Reading a minibinder interface with Ribonuclease M5

The target is Ribonuclease M5 from Lactobacillaceae: MNELPKINEMIVVEGRSDTQNLARAVIADTIETGGSAVNEDAIERAKLAAKTRGIIILTDPDFNGQRIRHMVTEAVPTAKQAYLTQAEARATKDNPHKSLGVEHATPDTLRNALANVITPVHAIGITSDIDRSFLLDLGLLSGPEARVKRAFVGEQLHIGYANGKQLLKRLQAFGIRRAQVEDVLKGKY

The starting minibinder is: SPSPFEKFATRKIAALKRALKNGDFDAEDDDTEETLKAALAAFQKWLDMEKKDPEKFRKALMQ

Co-folded model of the target and the binder:
């Protein structure tokens, strides 16, 4: 009865299982990177798509997925970013023992992630007011206490989890302002 | 009804407990058993703080 929405951009994913699961949620073409070692062919296809249809990066909310996202974004700074949070990934499977990924997410979860894509700030000429000193002053970078804060900030700002090494670049890339981080930490979600 | 932090922290605690029980350390942060235990303790501490003393919780978030 309901038609699947069409996505004009090509969606960069980790592998064939992700492509197959995405077909349950949307009508889209994908670029498969083949895991954490993104091959040159996938990069070249992403660059071409970026100039014509645009691309969206959608990878698992884990270390390998973040590495692939980083590599593709370095090659294609204009890539739009779609994220699954770990909570969204887990809600789609009866296996409580492991993080879930794109290949196991429900169609609604996938559509929601694709509806909330983020364009990198430097691709549109906006500069960030966030630096490392700001993050240090708020206790966001080191230790298990900072991990709680980072995870919560990422959840509330819809940018996914970022470890201490990744946080600065991610906040800058998504155009997050100091005030937005502070509002989350002040309870102004 | 639960706050956004309570809902979030409850999910994270459950996931961390499962990972520790099953020995599943392939999380996003290059985790080990020790880092997962530390993360679990930290999430529990912050959840308890929010429940017992919301003002202290808010001040701690800003530090």
């Amino acid at each position: 009865m309901n038609e699947l929405p069409k996505i004009n951009e090509m969606i960069v994913v980790e592998g064939r299982s992700d492509t197959q699961n995405l077909a349950r949620a949307v009508i889209a073409d994908t670029i498969e990177t083949g895991g954490s070692a993104v091959n040159e062919d996938a990069i070249e296809r992403a660059k071409l798509a970026a100039k014509t249809r645009g691309i969206i990066i959608l990878t698992d909310p884990d270390f390998n997925g973040q590495r692939i996202r980083h590599m593709v974004t370095e090659a294609v700074p204009t890539a739009k970013q779609a994220y699954l949070t770990q909570a969204e990934a887990r809600a789609t499977k009866d296996n409580p023992h492991k993080s879930l990924g794109v290949e196991h997410a429900t169609p609604d979860t996938l559509r929601n992630a694709l509806a909330n894509v983020i364009t990198p700030v430097h691709a549109i000429g906006i500069t960030s007011d966030i630096d490392r000193s700001f993050l240090l002053d708020l206790g966001l970078l080191s230790g298990p206490e900072a991990r709680v804060k980072r995870a919560f900030v990422g959840e509330q700002l819809h940018i996914g989890y970022a470890n201490g090494k990744q946080l600065l670049k991610r906040l800058q890339a998504f155009g997050i302002r100091r005030a937005q981080v502070e509002d989350v930490l002040k309870g102004k979600y | 009804s639960p706050s956004p932090f309570e809902k979030f922290a409850t999910r994270k605690i459950a996931a961390l407990k499962r990972a520790l029980k099953n020995g599943d350390f392939d999380a996003e942060d290059d985790d080990t058993e020790e880092t997962l235990k530390a993360a679990l303790a930290a999430f529990q501490k912050w959840l308890d703080m929010e429940k017992k003393d919301p003002e202290k919780f808010r001040k701690a978030l800003m530090q």

All structures here are computed, and the effects on binding are estimates drawn from them that no experiment has tested.

What does Phe8→Tyr, in the binder's first helix, do to the starting design?

Prediction: Binding is expected to be far weaker. Phe8 rests against the target's Ala151, Phe152 and Glu155, whereas the tyrosine variant cannot be placed on the target with confidence. The added hydroxyl may be poorly accommodated on this partly nonpolar patch, although there are no reliable new contacts to confirm it. The starting design remains the current lead.

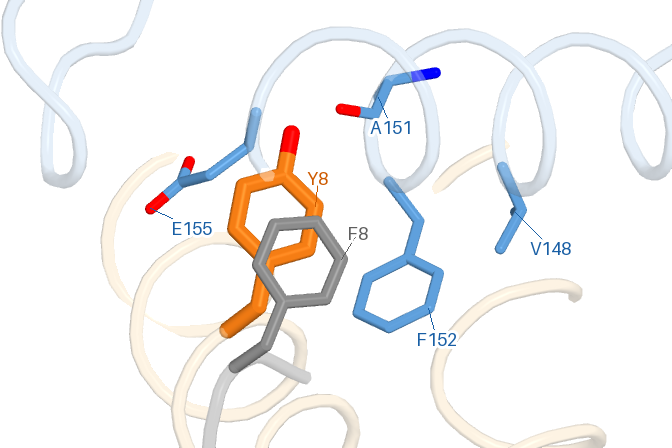
Phe8→Tyr beside target Val148, Ala151, Phe152 and Glu155, with the old side chain gray, the new one orange and target residues blue. Each close-up shows one of several predicted models, with close polar atoms joined by dashes; the text goes by what most predictions agree on, which may be fewer bonds.

How does Lys45→His, in the second helix, compare?

Prediction: The variant underperforms in silico. Lys45 forms a salt bridge with the target's Glu145, which histidine only grazes. Being shorter and mostly uncharged at neutral pH, histidine is probably a poorer partner for that carboxylate.

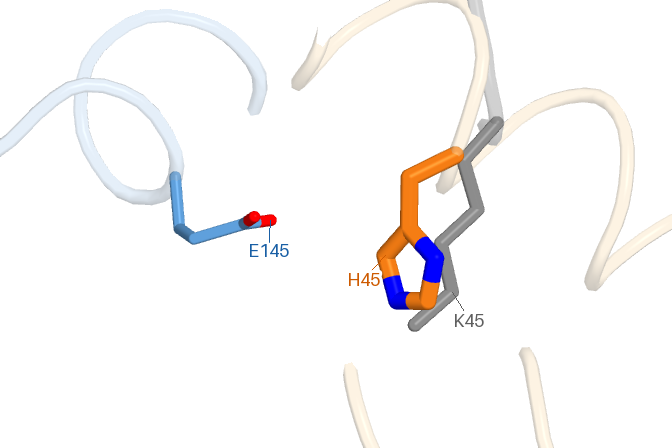
Lys45→His with target Glu145.

What follows from Phe5→Asn, near the start of the first helix?

Prediction: This design is far inferior by the score. Phe5 lies against the target's Val148 and Phe152, and with asparagine no dependable binding arrangement emerges. A small polar amide presumably cannot replace an aromatic ring in covering these hydrophobic side chains.

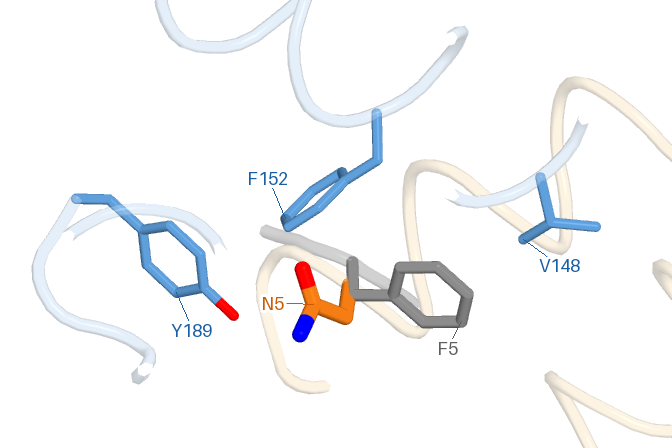
Phe5→Asn, with the variant overlaid on the earlier pose, near target Val148, Phe152 and Tyr189.

In the third helix, what is the effect of Ala60→Leu?

Prediction: Modeled binding is reduced. The backbone of Ala60 hydrogen bonds to the target's Lys149, while Leu60 hardly meets that residue. The binder's Trp46 also loses its hydrogen bond to target Glu145. The extra bulk may disturb how this end of the binder sits, so a side chain can matter even where the backbone makes the contact.

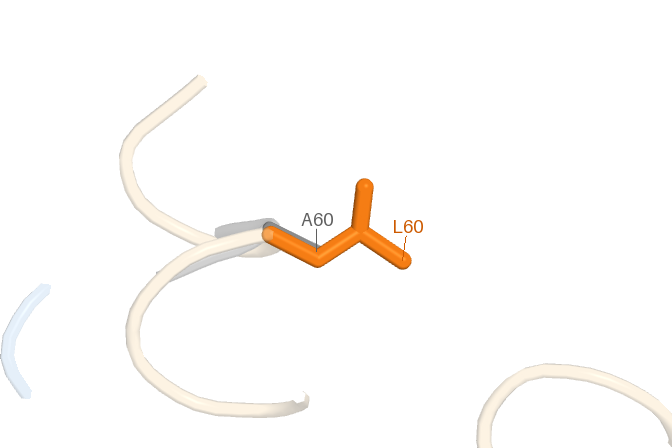
Ala60→Leu, with no target residue near enough to be drawn.

How does the design respond to Phe43→Val, in the second helix?

Prediction: It outperforms the current lead by a wide margin in silico and takes its place. Both side chains contact the target's Val148, but the binder shifts. Its Phe8 now meets Val148 in place of Phe5, its Ala42 moves from target Pro144 to Glu145, and its Ala39 draws away from target Arg147. The smaller side chain may let the helices settle more comfortably, even though binder Lys12 ends up near the similarly charged Arg147.

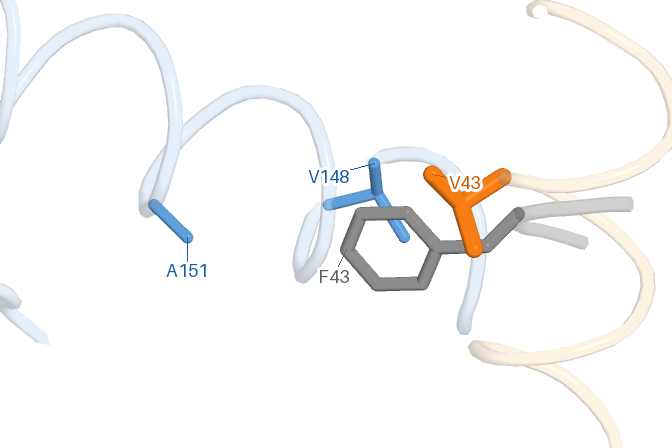
Phe43→Val beside target Val148 and Ala151.

With Val43 carried forward, what does Leu36→Met do in the same helix?

Prediction: Computed binding is essentially unchanged, and Leu36 stays. Either residue only brushes the target's Arg147, so exchanging one nonpolar chain for another probably alters little.

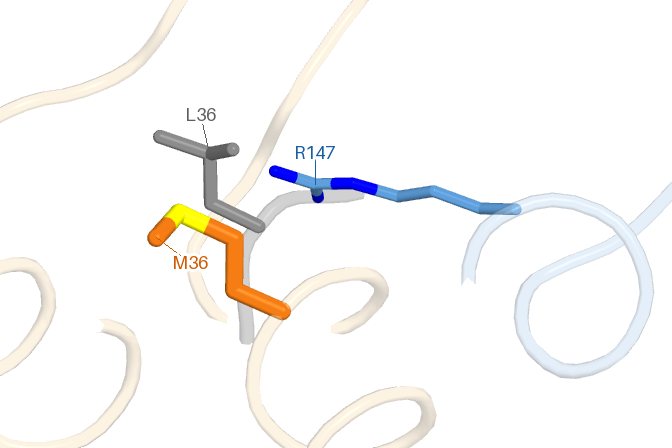
Leu36→Met near target Arg147.

What about Trp46→Arg, farther along the second helix?

Prediction: A much weaker binder is expected. Tryptophan lies across the target's Glu145, Val148 and Lys149, and the arginine variant has no trustworthy placement. Arginine could in principle pair with Glu145, but it likely gives up nonpolar coverage of Val148 while bringing positive charge toward Lys149.

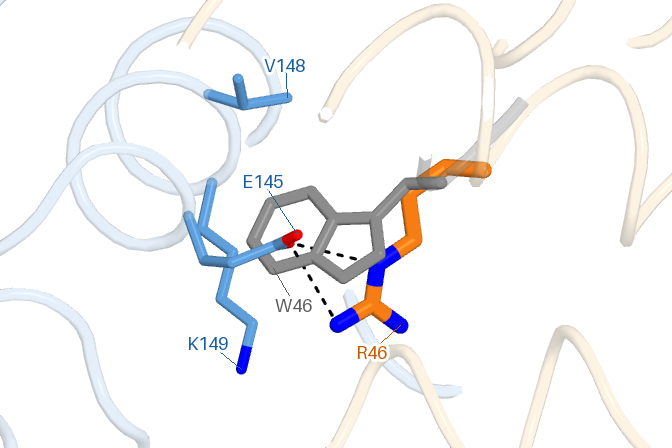
Trp46→Arg with target Glu145, Val148 and Lys149.

What comes of reversing a charge in the first helix with Arg18→Glu?

Prediction: The two designs are about level by the score, so the mutation is not kept. Neither arginine in the current lead nor its replacement holds a consistent contact with the target, which would explain the indifference to charge.

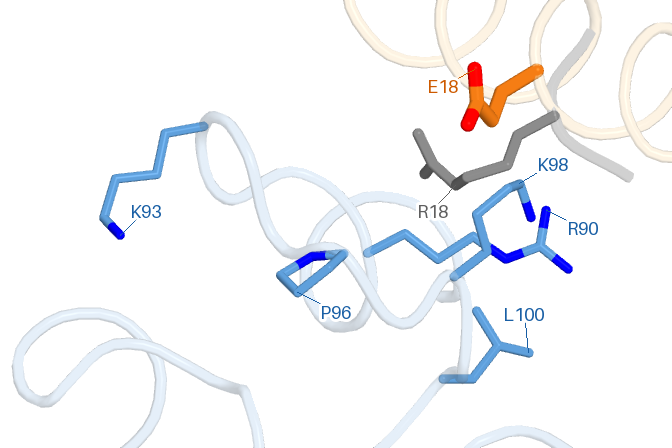
Arg18→Glu, shown with target Arg90, Lys93, Pro96, Lys98 and Leu100.

How does Ala15→Glu/Ala39→Tyr fare, with one mutation in each of the first two helices?

Prediction: Modeled binding is improved, and both mutations enter the current lead. Ala39 only skims the target, whereas Tyr39 lies against its Arg147 and Val148. Position 15 goes from no stable contact to a faint one with target Ala87. Elsewhere, binder Pro4 gains target Phe152, binder Glu28 gains target Gln86, Phe5 takes Val148 back from Phe8, and binder Lys12 moves clear of Arg147. The ring filling spare room is a plausible explanation, but this step cannot divide the credit between the two mutations.

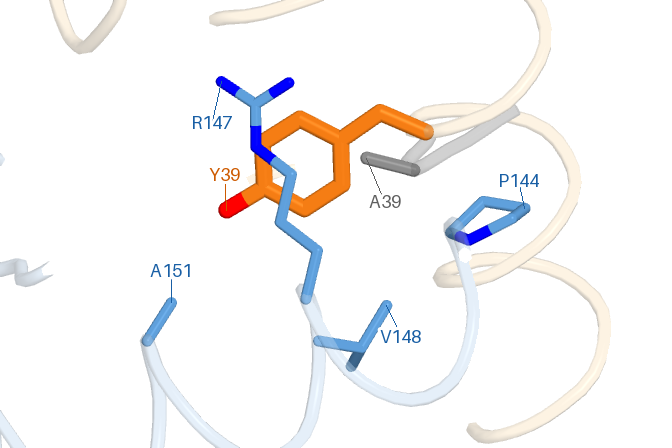
Ala39→Tyr among target Pro144, Arg147, Val148 and Ala151.

What happens with Arg11→Tyr/Glu28→Phe, in the first helix and the loop after it?

Prediction: The pair underperforms heavily in silico. Arg11 gives up a salt bridge to the target's Glu155, and Tyr11 contacts target Gln86 instead. Phe28 still meets target Tyr161 but lacks the glutamate's contact with Gln86 and its salt bridge to Arg147. The binder also shifts, pulling its Ala38 off target Pro144. Losing the charge pairs may be responsible, though neither mutation is isolated.

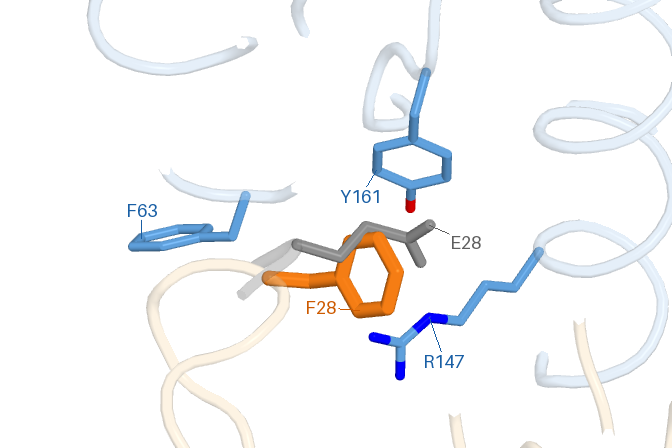
Glu28→Phe, with the old binder overlaid on the new pose, near target Phe63, Arg147 and Tyr161.

What does Arg11→Glu do by itself?

Prediction: Expected binding stays about the same, and Arg11 is retained. The salt bridge with target Glu155 gives way to two neighboring negative charges, so the contacts do not explain the result. Perhaps water screens this pair enough that it contributes little.

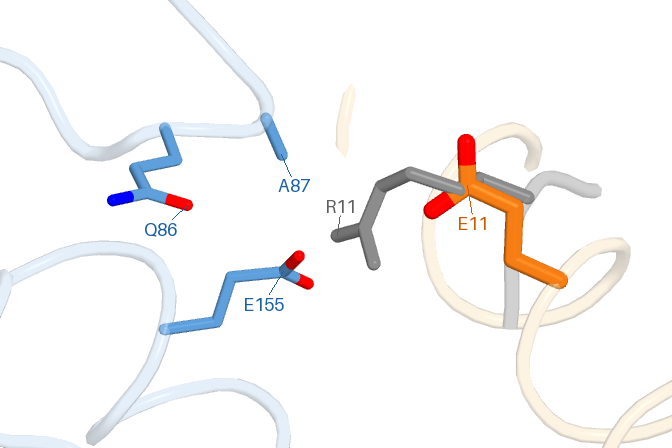
Arg11→Glu with target Gln86, Ala87 and Glu155.

Where does Arg58→Gln, in the third helix, rank?

Prediction: It roughly ties with the current lead in silico and is set aside. Arg58 hydrogen bonds to the backbone of target Leu185 and leans on Lys186, while glutamine makes only glancing contact there. Binder Glu28 also leaves target Gln86. These interactions appear to be dispensable.

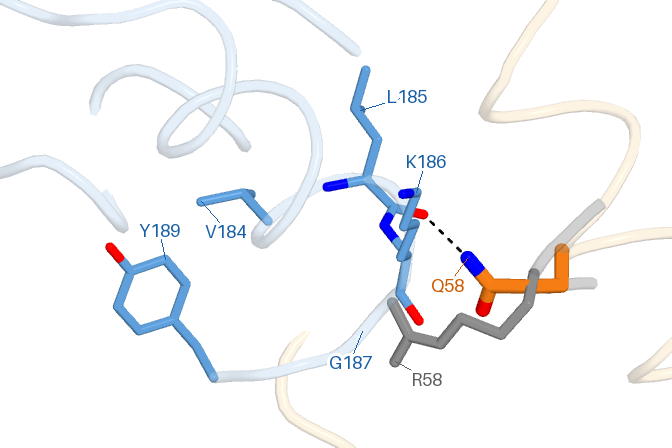
Arg58→Gln near target Val184, Leu185, Lys186, Gly187 and Tyr189.

What is the result of Pro4→Ala/Asp31→Glu, in the first helix and the following loop?

Prediction: This combination is inferior by the score. Ala4 keeps the proline's contact with target Phe152 but loses Tyr189. Glu31 preserves the salt bridge to target Arg147, yet the loop's other contacts change: binder Asp29 pairs with Arg147, and binder Glu28 lets go of Gln86, Arg147 and Tyr161. The cost could come from the reduced packing, the altered loop or both.

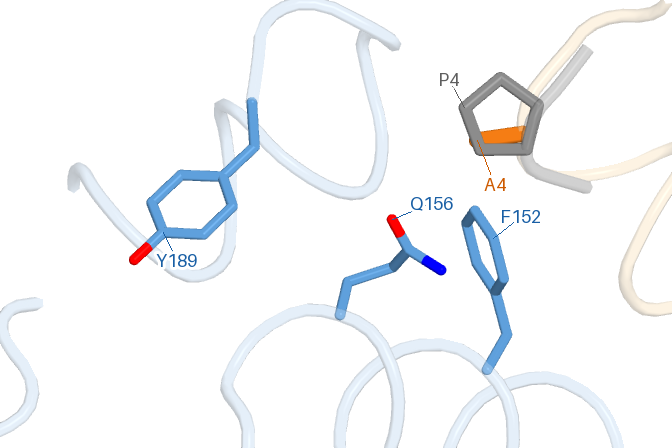
Pro4→Ala beside target Phe152, Gln156 and Tyr189.

Back in the second helix, how does Trp46→Phe compare?

Prediction: The variant is superior by the score and becomes the current lead. Phenylalanine keeps contact with the target's Glu145 and Val148 but no longer reaches Lys149, and binder Glu28 loses target Gln86. No new contact accounts for the gain. Taken with the arginine result, it suggests that the site suits a nonpolar ring and that a compact one fits more easily.

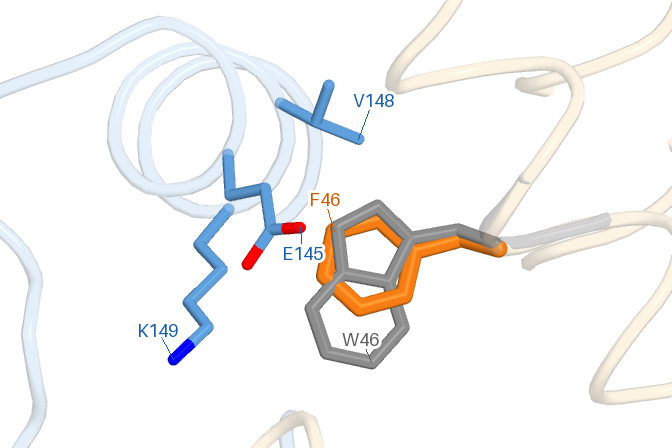
Trp46→Phe, with the old binder overlaid on the new pose, beside target Glu145, Val148 and Lys149.

What does Asp31→Leu/Phe46→Trp do, changing the loop while bringing tryptophan back?

Prediction: Computed binding is sharply reduced. Trp46 regains target Lys149, but leucine cannot make the salt bridge from Asp31 to target Arg147. Binder Glu28 loses Arg147 and Tyr161, and binder Asp29 loses its hydrogen bond to Tyr161, although the loop's backbone now bonds to Arg147. The drop is larger than the previous step's difference between the rings, which suggests that removing the acidic side chain adds a cost.

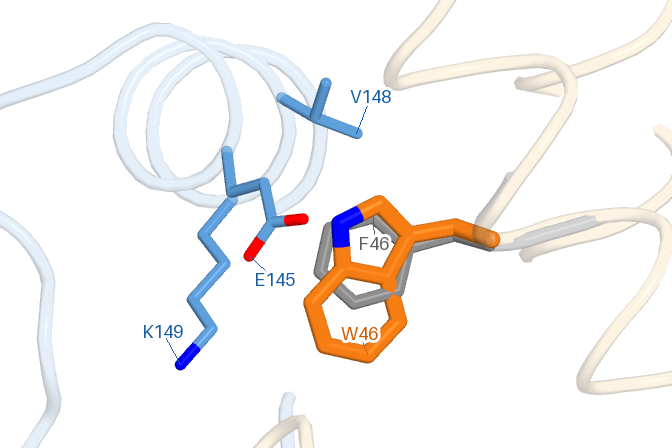
Phe46→Trp, with the old binder overlaid on the new pose, near target Glu145, Val148 and Lys149.

How does Arg11→Lys, in the first helix, affect the design?

Prediction: There is no appreciable change in silico, and the current lead stands. Lysine keeps both the positive charge and the salt bridge with target Glu155. Since glutamate is tolerated too, that bridge is probably of minor importance.

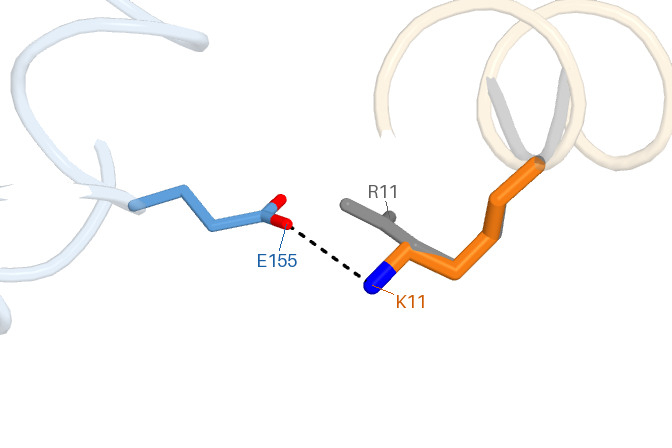
Arg11→Lys, with the old binder overlaid on the new pose, beside target Glu155.

What does a larger ring do in the same helix, with Phe8→Trp?

Prediction: A binder of similar strength is expected, so Phe8 stays. Tryptophan retains the target's Ala151 and Phe152, adds Val148 and Glu155, and hydrogen bonds to the latter. Binder Pro4 meanwhile loses Phe152, which may offset the gains. Size alone therefore seems unlikely to explain the tyrosine result, although that step used a different lead.

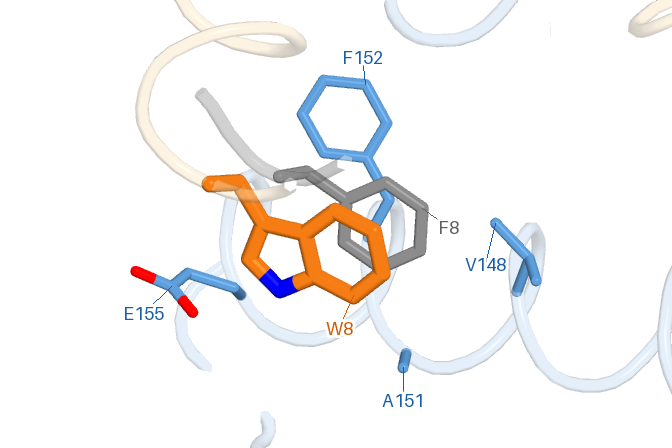
Phe8→Trp among target Val148, Ala151, Phe152 and Glu155.

And what does a small side chain do there, with Phe8→Ala?

Prediction: This variant is expected to be a weaker binder. Where phenylalanine sits against the target's Ala151 and Phe152, alanine scarcely reaches Phe152 and Glu155. A methyl group probably leaves too much of the patch uncovered.

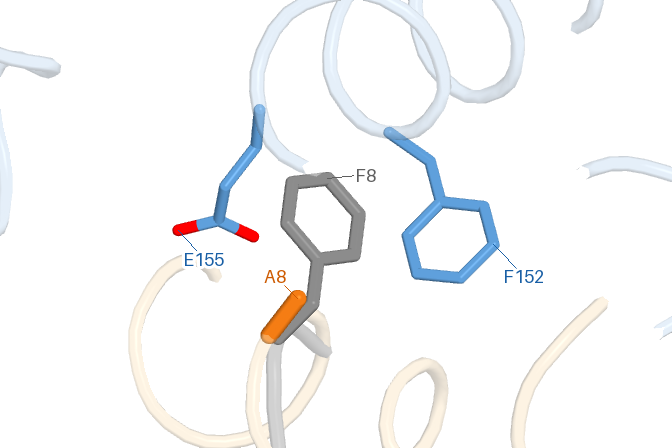
Phe8→Ala, with the old binder overlaid on the new pose, near target Phe152 and Glu155.

The best design overall carries Ala15→Glu/Ala39→Tyr/Phe43→Val/Trp46→Phe. It is far superior to the start by the score, and its interface is modeled with confidence. Its sequence is: SPSPFEKFATRKIAELKRALKNGDFDAEDDDTEETLKAYLAAVQKFLDMEKKDPEKFRKALMQ

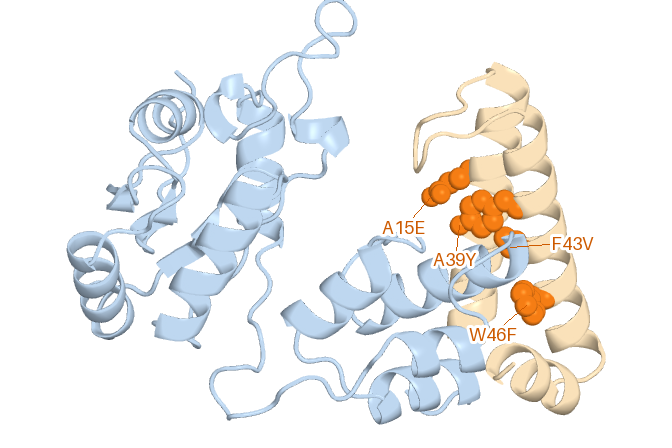
The final complex, with the target pale blue, the binder pale orange and the side chains that differ from the start as orange spheres.

Against this target, the predictions favor a well-fitted nonpolar face over the helix bearing Val148, Ala151 and Phe152. On the binder, that means phenylalanine at position 5, phenylalanine or tryptophan at 8, valine over phenylalanine at 43, and phenylalanine over tryptophan at 46. Tyr39 joins this face, though its benefit is seen only together with Glu15.

Around that face, they favor an acidic binder loop, with Glu28, Asp29 and Asp31 engaging the target's Arg147 and Tyr161, although the evidence comes from paired mutations. They also favor binder Lys45 opposite target Glu145, and a small alanine at 60, where the binder's backbone meets target Lys149. Binder positions 11, 18, 36 and 58 tolerate the single mutations tried.

The modeled results argue against asparagine at 5, tyrosine or alanine at 8, histidine at 45, arginine at 46 and leucine at 60, and they suggest caution in replacing the loop's acids with hydrophobic residues.